The target is a glutaredoxin-like protein from a fungus of uncertain classification (Fungi incertae sedis), and the sequence used here may be one domain of it. The site spans helices, strands and loops, where several lysines and arginines lie among nonpolar side chains.

Target sequence: MAFRSARHVVTLFTKAGQCSLCDEAKHALLRLRKQVDFELKEVDILERENAEFRRLYQYDIPVIHVNGKPAQKHRVVEEKLYRLLTQS

The binder is a nanobody (VHH) of 121 residues.

Starting design: QVQLQESGGGLVQAGGSLRLSCAASRSTDGVDSINWYRQPPGMQRELVATIFSDGRTNYADSVKGRFTISRDRARNTVYLQMNSLKPEDTGVYYCNAFEIAEYGPGWTDYWGQGTQVTVSS

Modelled complex:
């Protein structure tokens, strides 16, 4: 259907508990979602099924993927992410 | 296109202090953050401290209150002041500049060569 294209999937990799940068990143993504439509997925790297992501990212969280590709880390830079999500 | 050079490492007694410097080959105004990582003997490289382009900072829990990252934009240099050093702070310290791609997804890391810090008991 021409009126419903696949929308972007933004995945936020975090850990539960004390991660203030993770909280700030989530707030930034929720703010951005008011302007640009995307699906937000959250992955808690401390969950058992996510052990591979824990090994990869435990020292870099928050990490942000767009459509399965690494896009940003440490925090959300909203203007760059907006451009990425709105470019053709 | 950014070359980074660390200095200031060395051997220090527990409880002592060191100040690491990271000199950049050009302005880092375009990067999103400048970071210090460390690699303890036989372990993965871990993030220690971050300074973002807007001046905000973040620290690993293991170093909060003891380490301070700061930036001198005029000299293209970032510092890591390390106080109350412990043997577990031993490792190679790497400076990293992190730049999110301006167009398209992804990021680029620029790494220095590292400087050894050894904290003896």
């Amino acid at each position: 259907m021409a009126f419903r294209s696949a929308r972007h999937v933004v995945t936020l990799f975090t850990k539960a508990g004390q991660c203030s940068l993770c909280d700030e990143a989530k707030h930034a993504l929720l703010r951005l979602r008011k302007q640009v439509d995307f699906e937000l997925k959250e992955v808690d790297i401390l969950e058992r099924e996510n052990a591979e992501f824990r090994r990869l990212y435990q020292y870099d969280i928050p990490v942000i993927h767009v459509n399965g590709k690494p896009a940003q880390k440490h925090r959300v830079v909203e203007e760059k992410l907006y451009r990425l999500l709105t470019q053709s | 296109q950014v070359q980074l050079q660390e200095s200031g490492g060395g051997l220090v007694q527990a409880g002592g202090s060191l100040r690491l410097s990271c000199a950049a080959s050009r302005s880092t105004d375009g990067v999103d953050s400048i970071n210090w990582y460390r690699q303890p003997p036989g372990m993965q490289r871990e993030l220690v401290a971050t300074i973002f382009s807007d001046g905000r900072t973040n620290y690993a829990d293991s170093v909060k209150g003891r380490f301070t990252i700061s930036r001198d934009r005029a000299r293209n240099t970032v510092y890591l002041q390390m106080n109350s050093l412990k043997p577990e702070d031993t490792g190679v310290y790497y400076c990293n500049a992190f730049e999110i791609a301006e167009y398209g997804p992804g990021w680029t890391d620029y790494w220095g060569q590292g400087t050894q810090v050894t904290v003896s008991s």

All structures and binding effects described here come from computation, and none has been measured in a laboratory. Residues are numbered sequentially along each chain, not by an antibody scheme.

At the start, the binder's CDR3 loop lies along target residues Pro70 to Lys73 and reaches the helix carrying Lys80, Arg83 and Leu84. CDR2 faces target Leu21, Glu24, His74 and Arg75, while CDR1 and the framework add further contacts. Each step makes a mutation in the best design so far, called the reference.

In the first step, Phe98→His in CDR3 is predicted to bind better than the starting design. Phenylalanine rests against target Lys73. Histidine keeps that contact and also meets target His74, while binder Glu102 gains a backbone hydrogen bond to target Arg83. A smaller, more polar ring may suit these polar neighbors better. His98 is carried forward in the new reference.

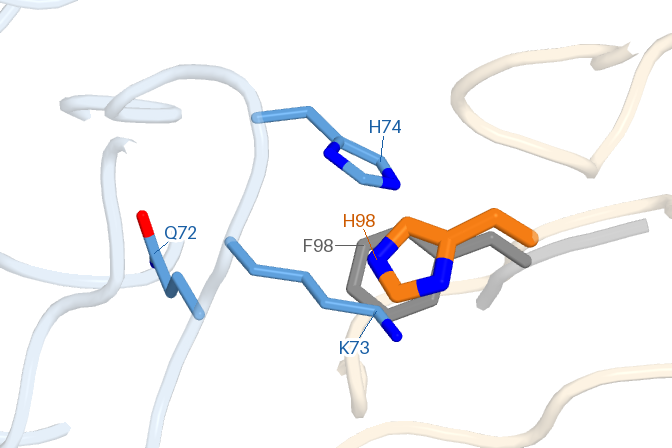
Phe98→His beside target Gln72, Lys73 and His74, with the old side chain in gray, the new one in orange and target residues in blue. Throughout, dashed lines are the polar contacts of just the one model drawn; a bond that most other predictions lack is treated as absent in the text.

Pro105→Val, further along CDR3, comes out behind in the prediction. Both side chains lie against target Lys69, Ala71 and Leu84, but neighboring binder Gly106 loses its backbone hydrogen bond with target Ala71. Replacing the proline ring probably shifts the loop, and valine offers no new interaction in exchange. The reference is unchanged.

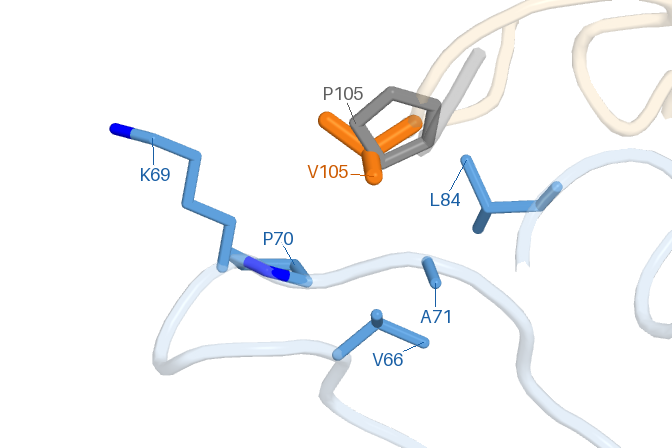
Pro105→Val with target Val66, Lys69, Pro70, Ala71 and Leu84.

His98→Trp is computed to be unfavorable. Tryptophan touches target Lys73 but gives up the contact with His74. Binder Glu102 also loses its salt bridge with target Lys80 and its backbone hydrogen bond to Arg83. The bulky double ring may displace CDR3, which would explain losses several residues away. His98 stays.

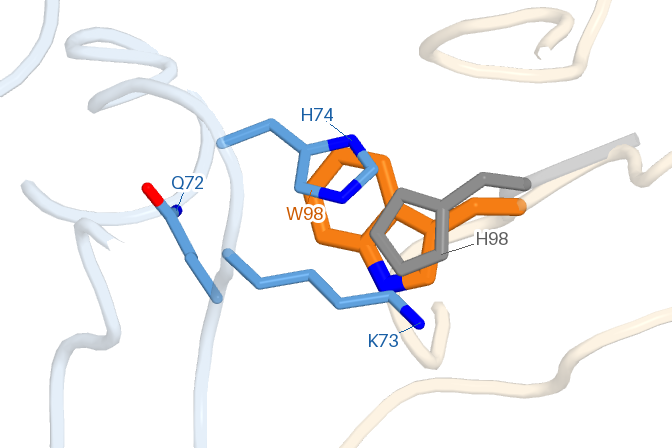
His98→Trp near target Gln72, Lys73 and His74.

The next step, Ile100→His in CDR3, is predicted to bind worse. Isoleucine sits against target Gln72, Val77 and Lys80, with a backbone hydrogen bond to Lys80. Histidine keeps all of this except the packing against Lys80. It also adds a hydrogen bond to the backbone of target Lys73, and binder Trp107 gains contact with target Val63. These gains apparently do not repay the cost of putting a polar ring where a branched nonpolar side chain fits, and Ile100 is retained.

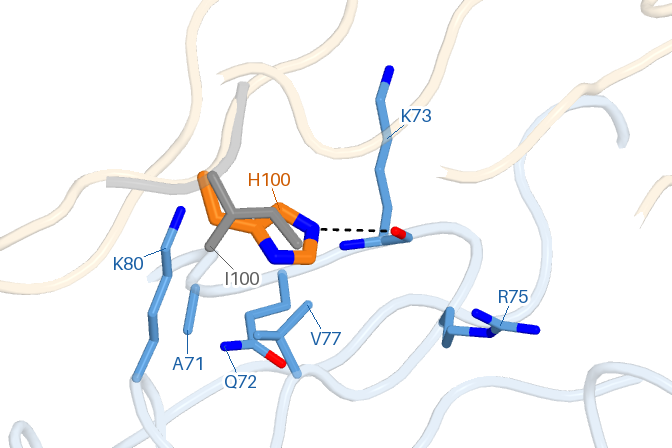
Ile100→His among target Gln72, Lys73, Val77 and Lys80.

Pro105→Gln comes out ahead in the prediction. Like proline, glutamine contacts target Ala71 and Leu84, but it also forms hydrogen bonds to the target backbone at Val66, Lys69 and Pro70. Binder Gly106 loses its backbone hydrogen bonds with target Pro70 and Ala71. An amide on a flexible side chain can both donate and accept hydrogen bonds, and here its new bonds seem to outweigh those lost. Gln105 joins His98 in the reference.

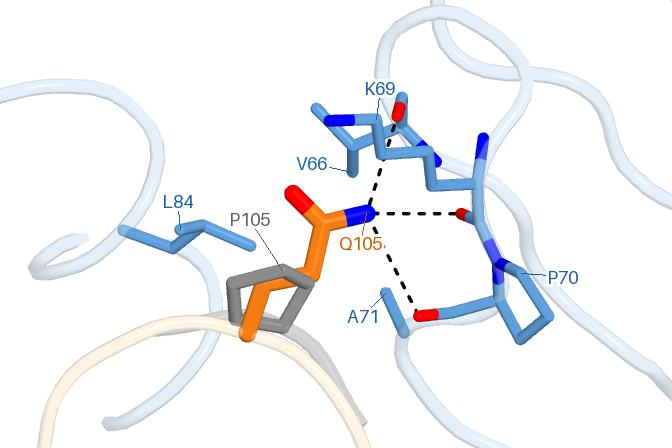
Pro105→Gln alongside target Val66, Lys69, Pro70, Ala71 and Leu84.

With Ile100→Pro, the design is predicted to bind worse. Proline keeps the contacts with target Gln72, Val77 and Lys80, including the backbone hydrogen bond, so the differences lie elsewhere. Binder Asp32 switches its salt bridge from target Lys80 to Arg75, binder Gln105 loses contact with target Ala71, and binder Gly106 regains its bond with target Pro70. Proline restricts the backbone and may thereby alter how the loops sit on the target. The reference keeps isoleucine.

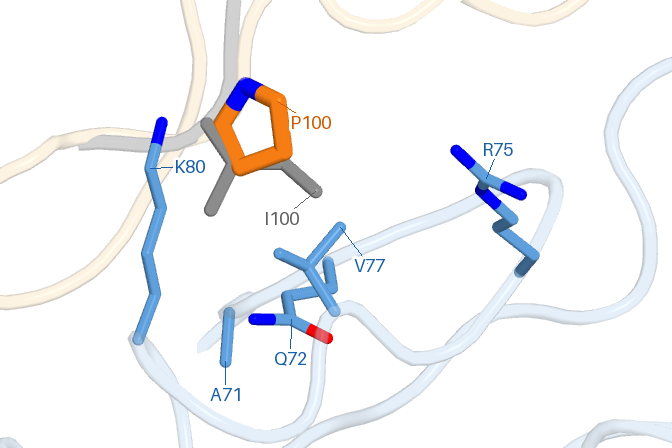
Ile100→Pro with target Ala71, Gln72, Arg75, Val77 and Lys80.

In CDR2, Asp54→Gln is computed to be unfavorable. Aspartate forms a salt bridge with target Arg75, whereas the neutral glutamine finds no lasting partner. Binder Gln105 picks up a contact with target Pro70, but that seems a poor exchange for a charge pair. Asp54 remains.

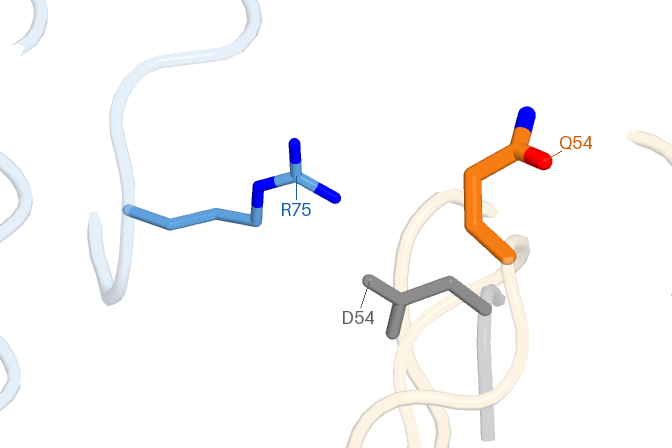
Asp54→Gln and target Arg75.

Gly30→Gln in CDR1 comes out about level with the reference in the prediction. Neither residue makes a persistent contact with the target, which suggests that the added side chain lies outside the interface. The mutation is not carried forward.

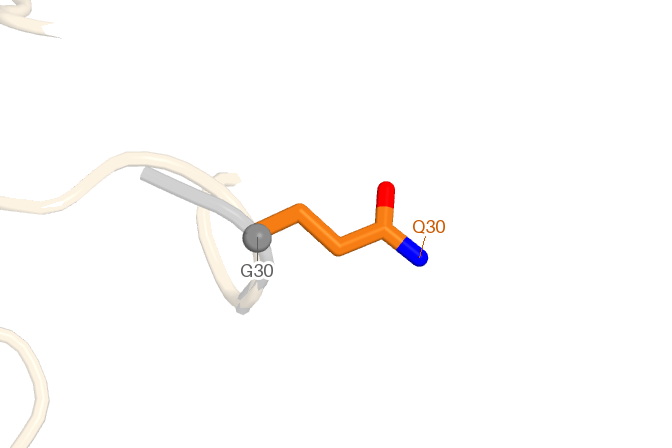
Gly30→Gln, with no target residue near enough to be drawn.

Back in CDR3, Gln105→Leu is predicted to bind far worse. Leucine lies against target Lys69, Ala71 and Leu84, but its hydrocarbon side chain cannot make glutamine's hydrogen bonds to the target backbone. Binder Gly106 recovers its bond with target Pro70, without rescuing the result. Because the two side chains are similar in size, the comparison points to the amide as the valuable feature. Gln105 is kept.

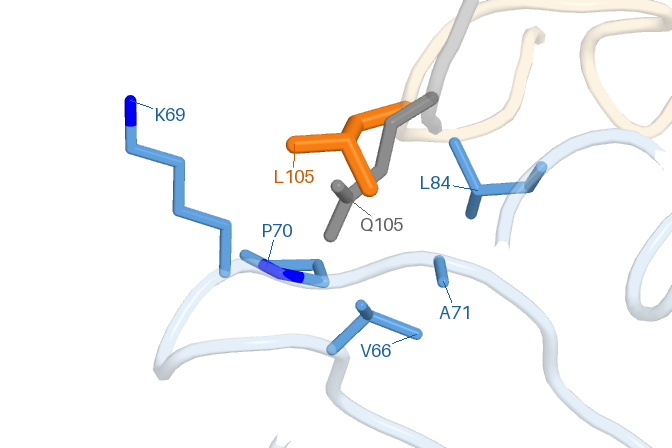
Gln105→Leu near target Val66, Lys69, Pro70, Ala71 and Leu84.

Asp32→Gln in CDR1 comes out behind in the prediction. Aspartate's salt bridge with target Lys80 gives way to glancing contacts with Val77 and Lys80. Binder Ile100 also loses its backbone hydrogen bond to that lysine, although binder Gln105 gains contact with target Pro70. One reading is that aspartate both pairs with the lysine's charge and holds it in position for CDR3. The reference stands.

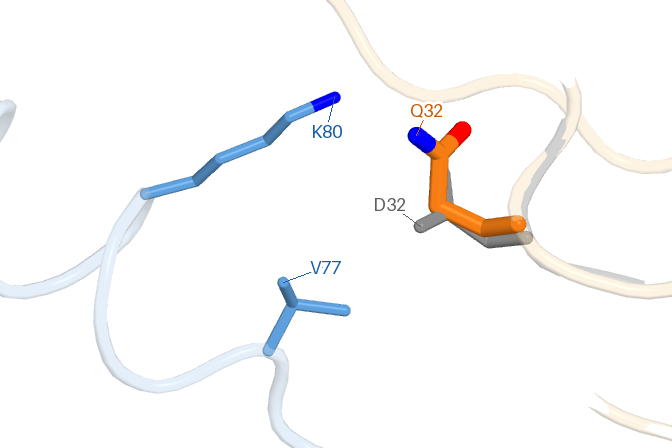
Asp32→Gln beside target Val77 and Lys80.

Arg56→Gly in CDR2 is computed to be roughly neutral. Arginine forms a salt bridge with target Glu24 but also sits close to the positive charge of target Arg75. Glycine only grazes Arg75, and binder Gln105 gains contact with target Pro70. Removing the side chain takes away an attraction and a repulsion together, and the two plausibly cancel. Arg56 stays in the reference.

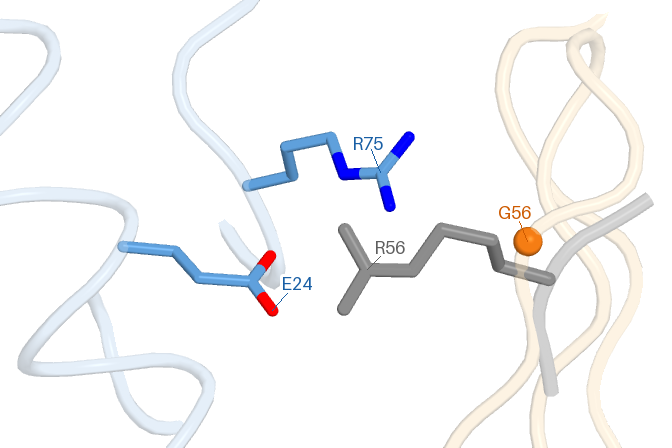
Arg56→Gly with target Glu24 and Arg75.

The following step, Gln105→Ile, is predicted to bind worse. Isoleucine touches target Lys69, Ala71 and Leu84, as proline, valine and leucine do, and like them it lacks glutamine's hydrogen bonds to the target backbone. This supports the idea that packing alone makes incomplete use of the position. The contacts do not explain why leucine fares worse than isoleucine. Glutamine is again retained.

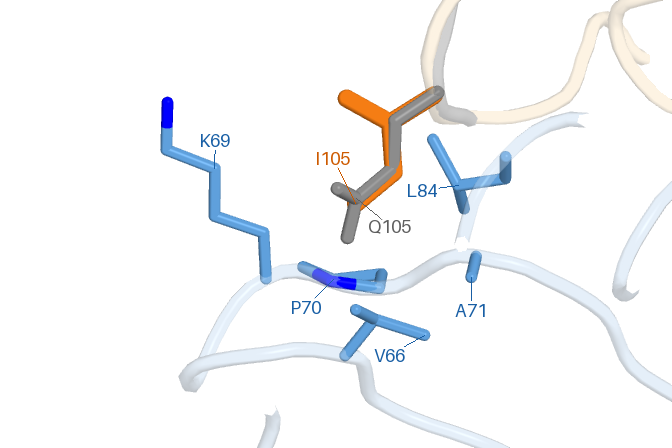
Gln105→Ile among target Val66, Lys69, Pro70, Ala71 and Leu84.

One residue along, Gly106→Trp comes out far behind in the prediction. In the reference, glycine only brushes target Pro70 and Ala71. Tryptophan leans on target Lys69, and binder Asn35 gains a hydrogen bond to target His74. However, binder Gln105 loses its bonds to the backbone of target Val66 and Lys69, and binder Glu102 loses its salt bridge with target Lys80. Glycine's small size or backbone freedom probably lets nearby residues reach their partners. Gly106 stays.

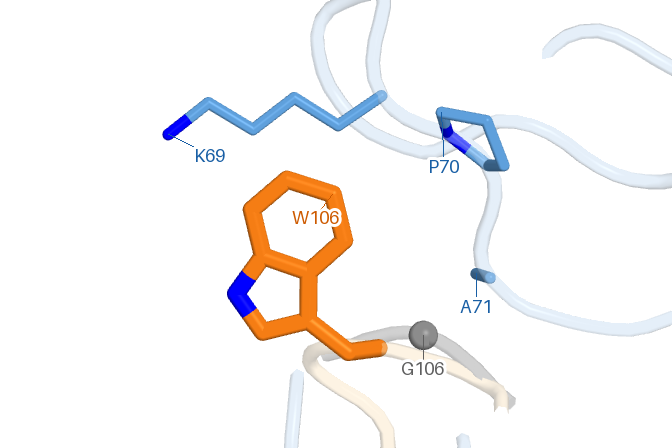
Gly106→Trp next to target Lys69, Pro70 and Ala71.

Asp32→Glu is computed to be unfavorable. Glutamate has the same charge and one more methylene group, yet it rests against target Val77 and forms no salt bridge with Lys80. Binder Gln105 gains contact with target Pro70. Since glutamine and glutamate both lose the bridge, the position appears to need a negative charge at aspartate's shorter reach. The reference keeps Asp32.

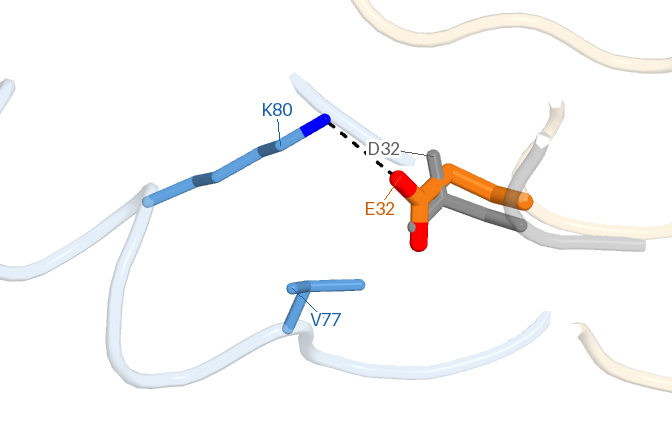
Asp32→Glu near target Val77 and Lys80.

With Asp54→Trp, the design is predicted to bind worse. Tryptophan lies against target Arg75 in place of the salt bridge, and binder Arg56 is no longer close to that like charge. Even with this relief, the outcome resembles that of glutamine at this position, suggesting that the negative charge is what counts. Asp54 is retained.

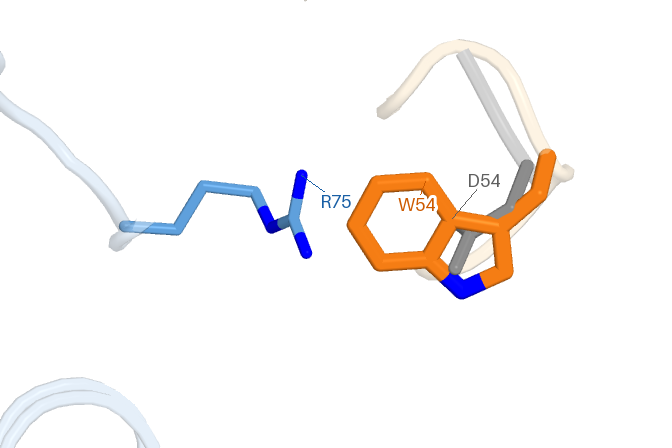
Asp54→Trp beside target Arg75.

Asn35→His in CDR1 is computed to be favorable. Asparagine scarcely reaches target His74, whereas histidine settles against it. Binder Arg56 also gains a hydrogen bond to target Ser20, and binder Gln105 gains contact with target Pro70. The larger ring likely fills space beside His74 while remaining polar. The Pro70 contact appears in several unfavorable steps too, so it is unlikely to explain the gain alone. His35 enters the reference.

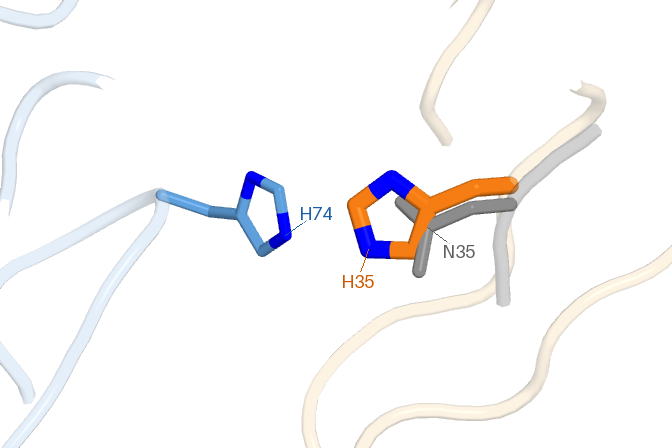
Asn35→His with target His74.

The best design overall carries Asn35→His + Phe98→His + Pro105→Gln. It is predicted to bind far better than the starting design, and its interface is modelled with confidence.

Final design: QVQLQESGGGLVQAGGSLRLSCAASRSTDGVDSIHWYRQPPGMQRELVATIFSDGRTNYADSVKGRFTISRDRARNTVYLQMNSLKPEDTGVYYCNAHEIAEYGQGWTDYWGQGTQVTVSS

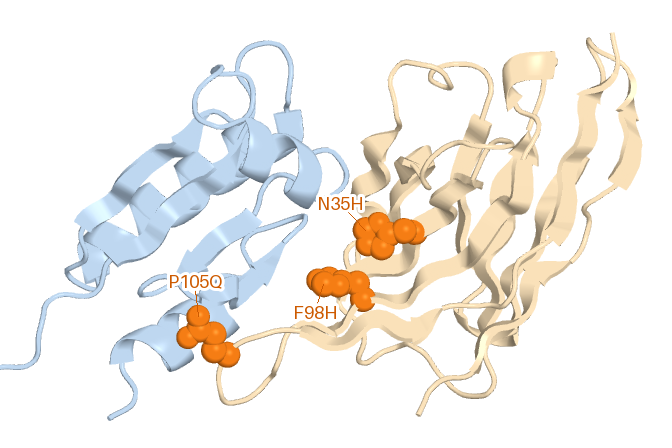
The whole final complex, with the target in pale blue, the binder in pale orange and the side chains that differ from the start as orange spheres.

Against this target, the predictions favor a binder that meets the site's positive charges with well-placed acidic side chains. Binder Asp32 pairs with target Lys80, and binder Asp54 with target Arg75. The modelled interface also pairs binder Glu102 with target Lys80 and Arg83, and binder Asp109 with target Lys73, while binder Phe52 and Trp107 supply broad aromatic contacts, though no step tests those positions. Around target His74, the predictions favor compact polar rings, with histidine at binder positions 35 and 98. They also favor the branched, nonpolar isoleucine at 100, a glutamine at 105 that hydrogen bonds to the target backbone, and glycine at 106.

Binder positions 30 and 56 are computed to tolerate the one mutation tried at each. The changes to avoid, as far as the predictions go, are removing the charge at 32 or 54, lengthening the acid at 32, placing histidine or proline at 100, using a purely nonpolar side chain at 105, and introducing the bulk of tryptophan at 98 or 106.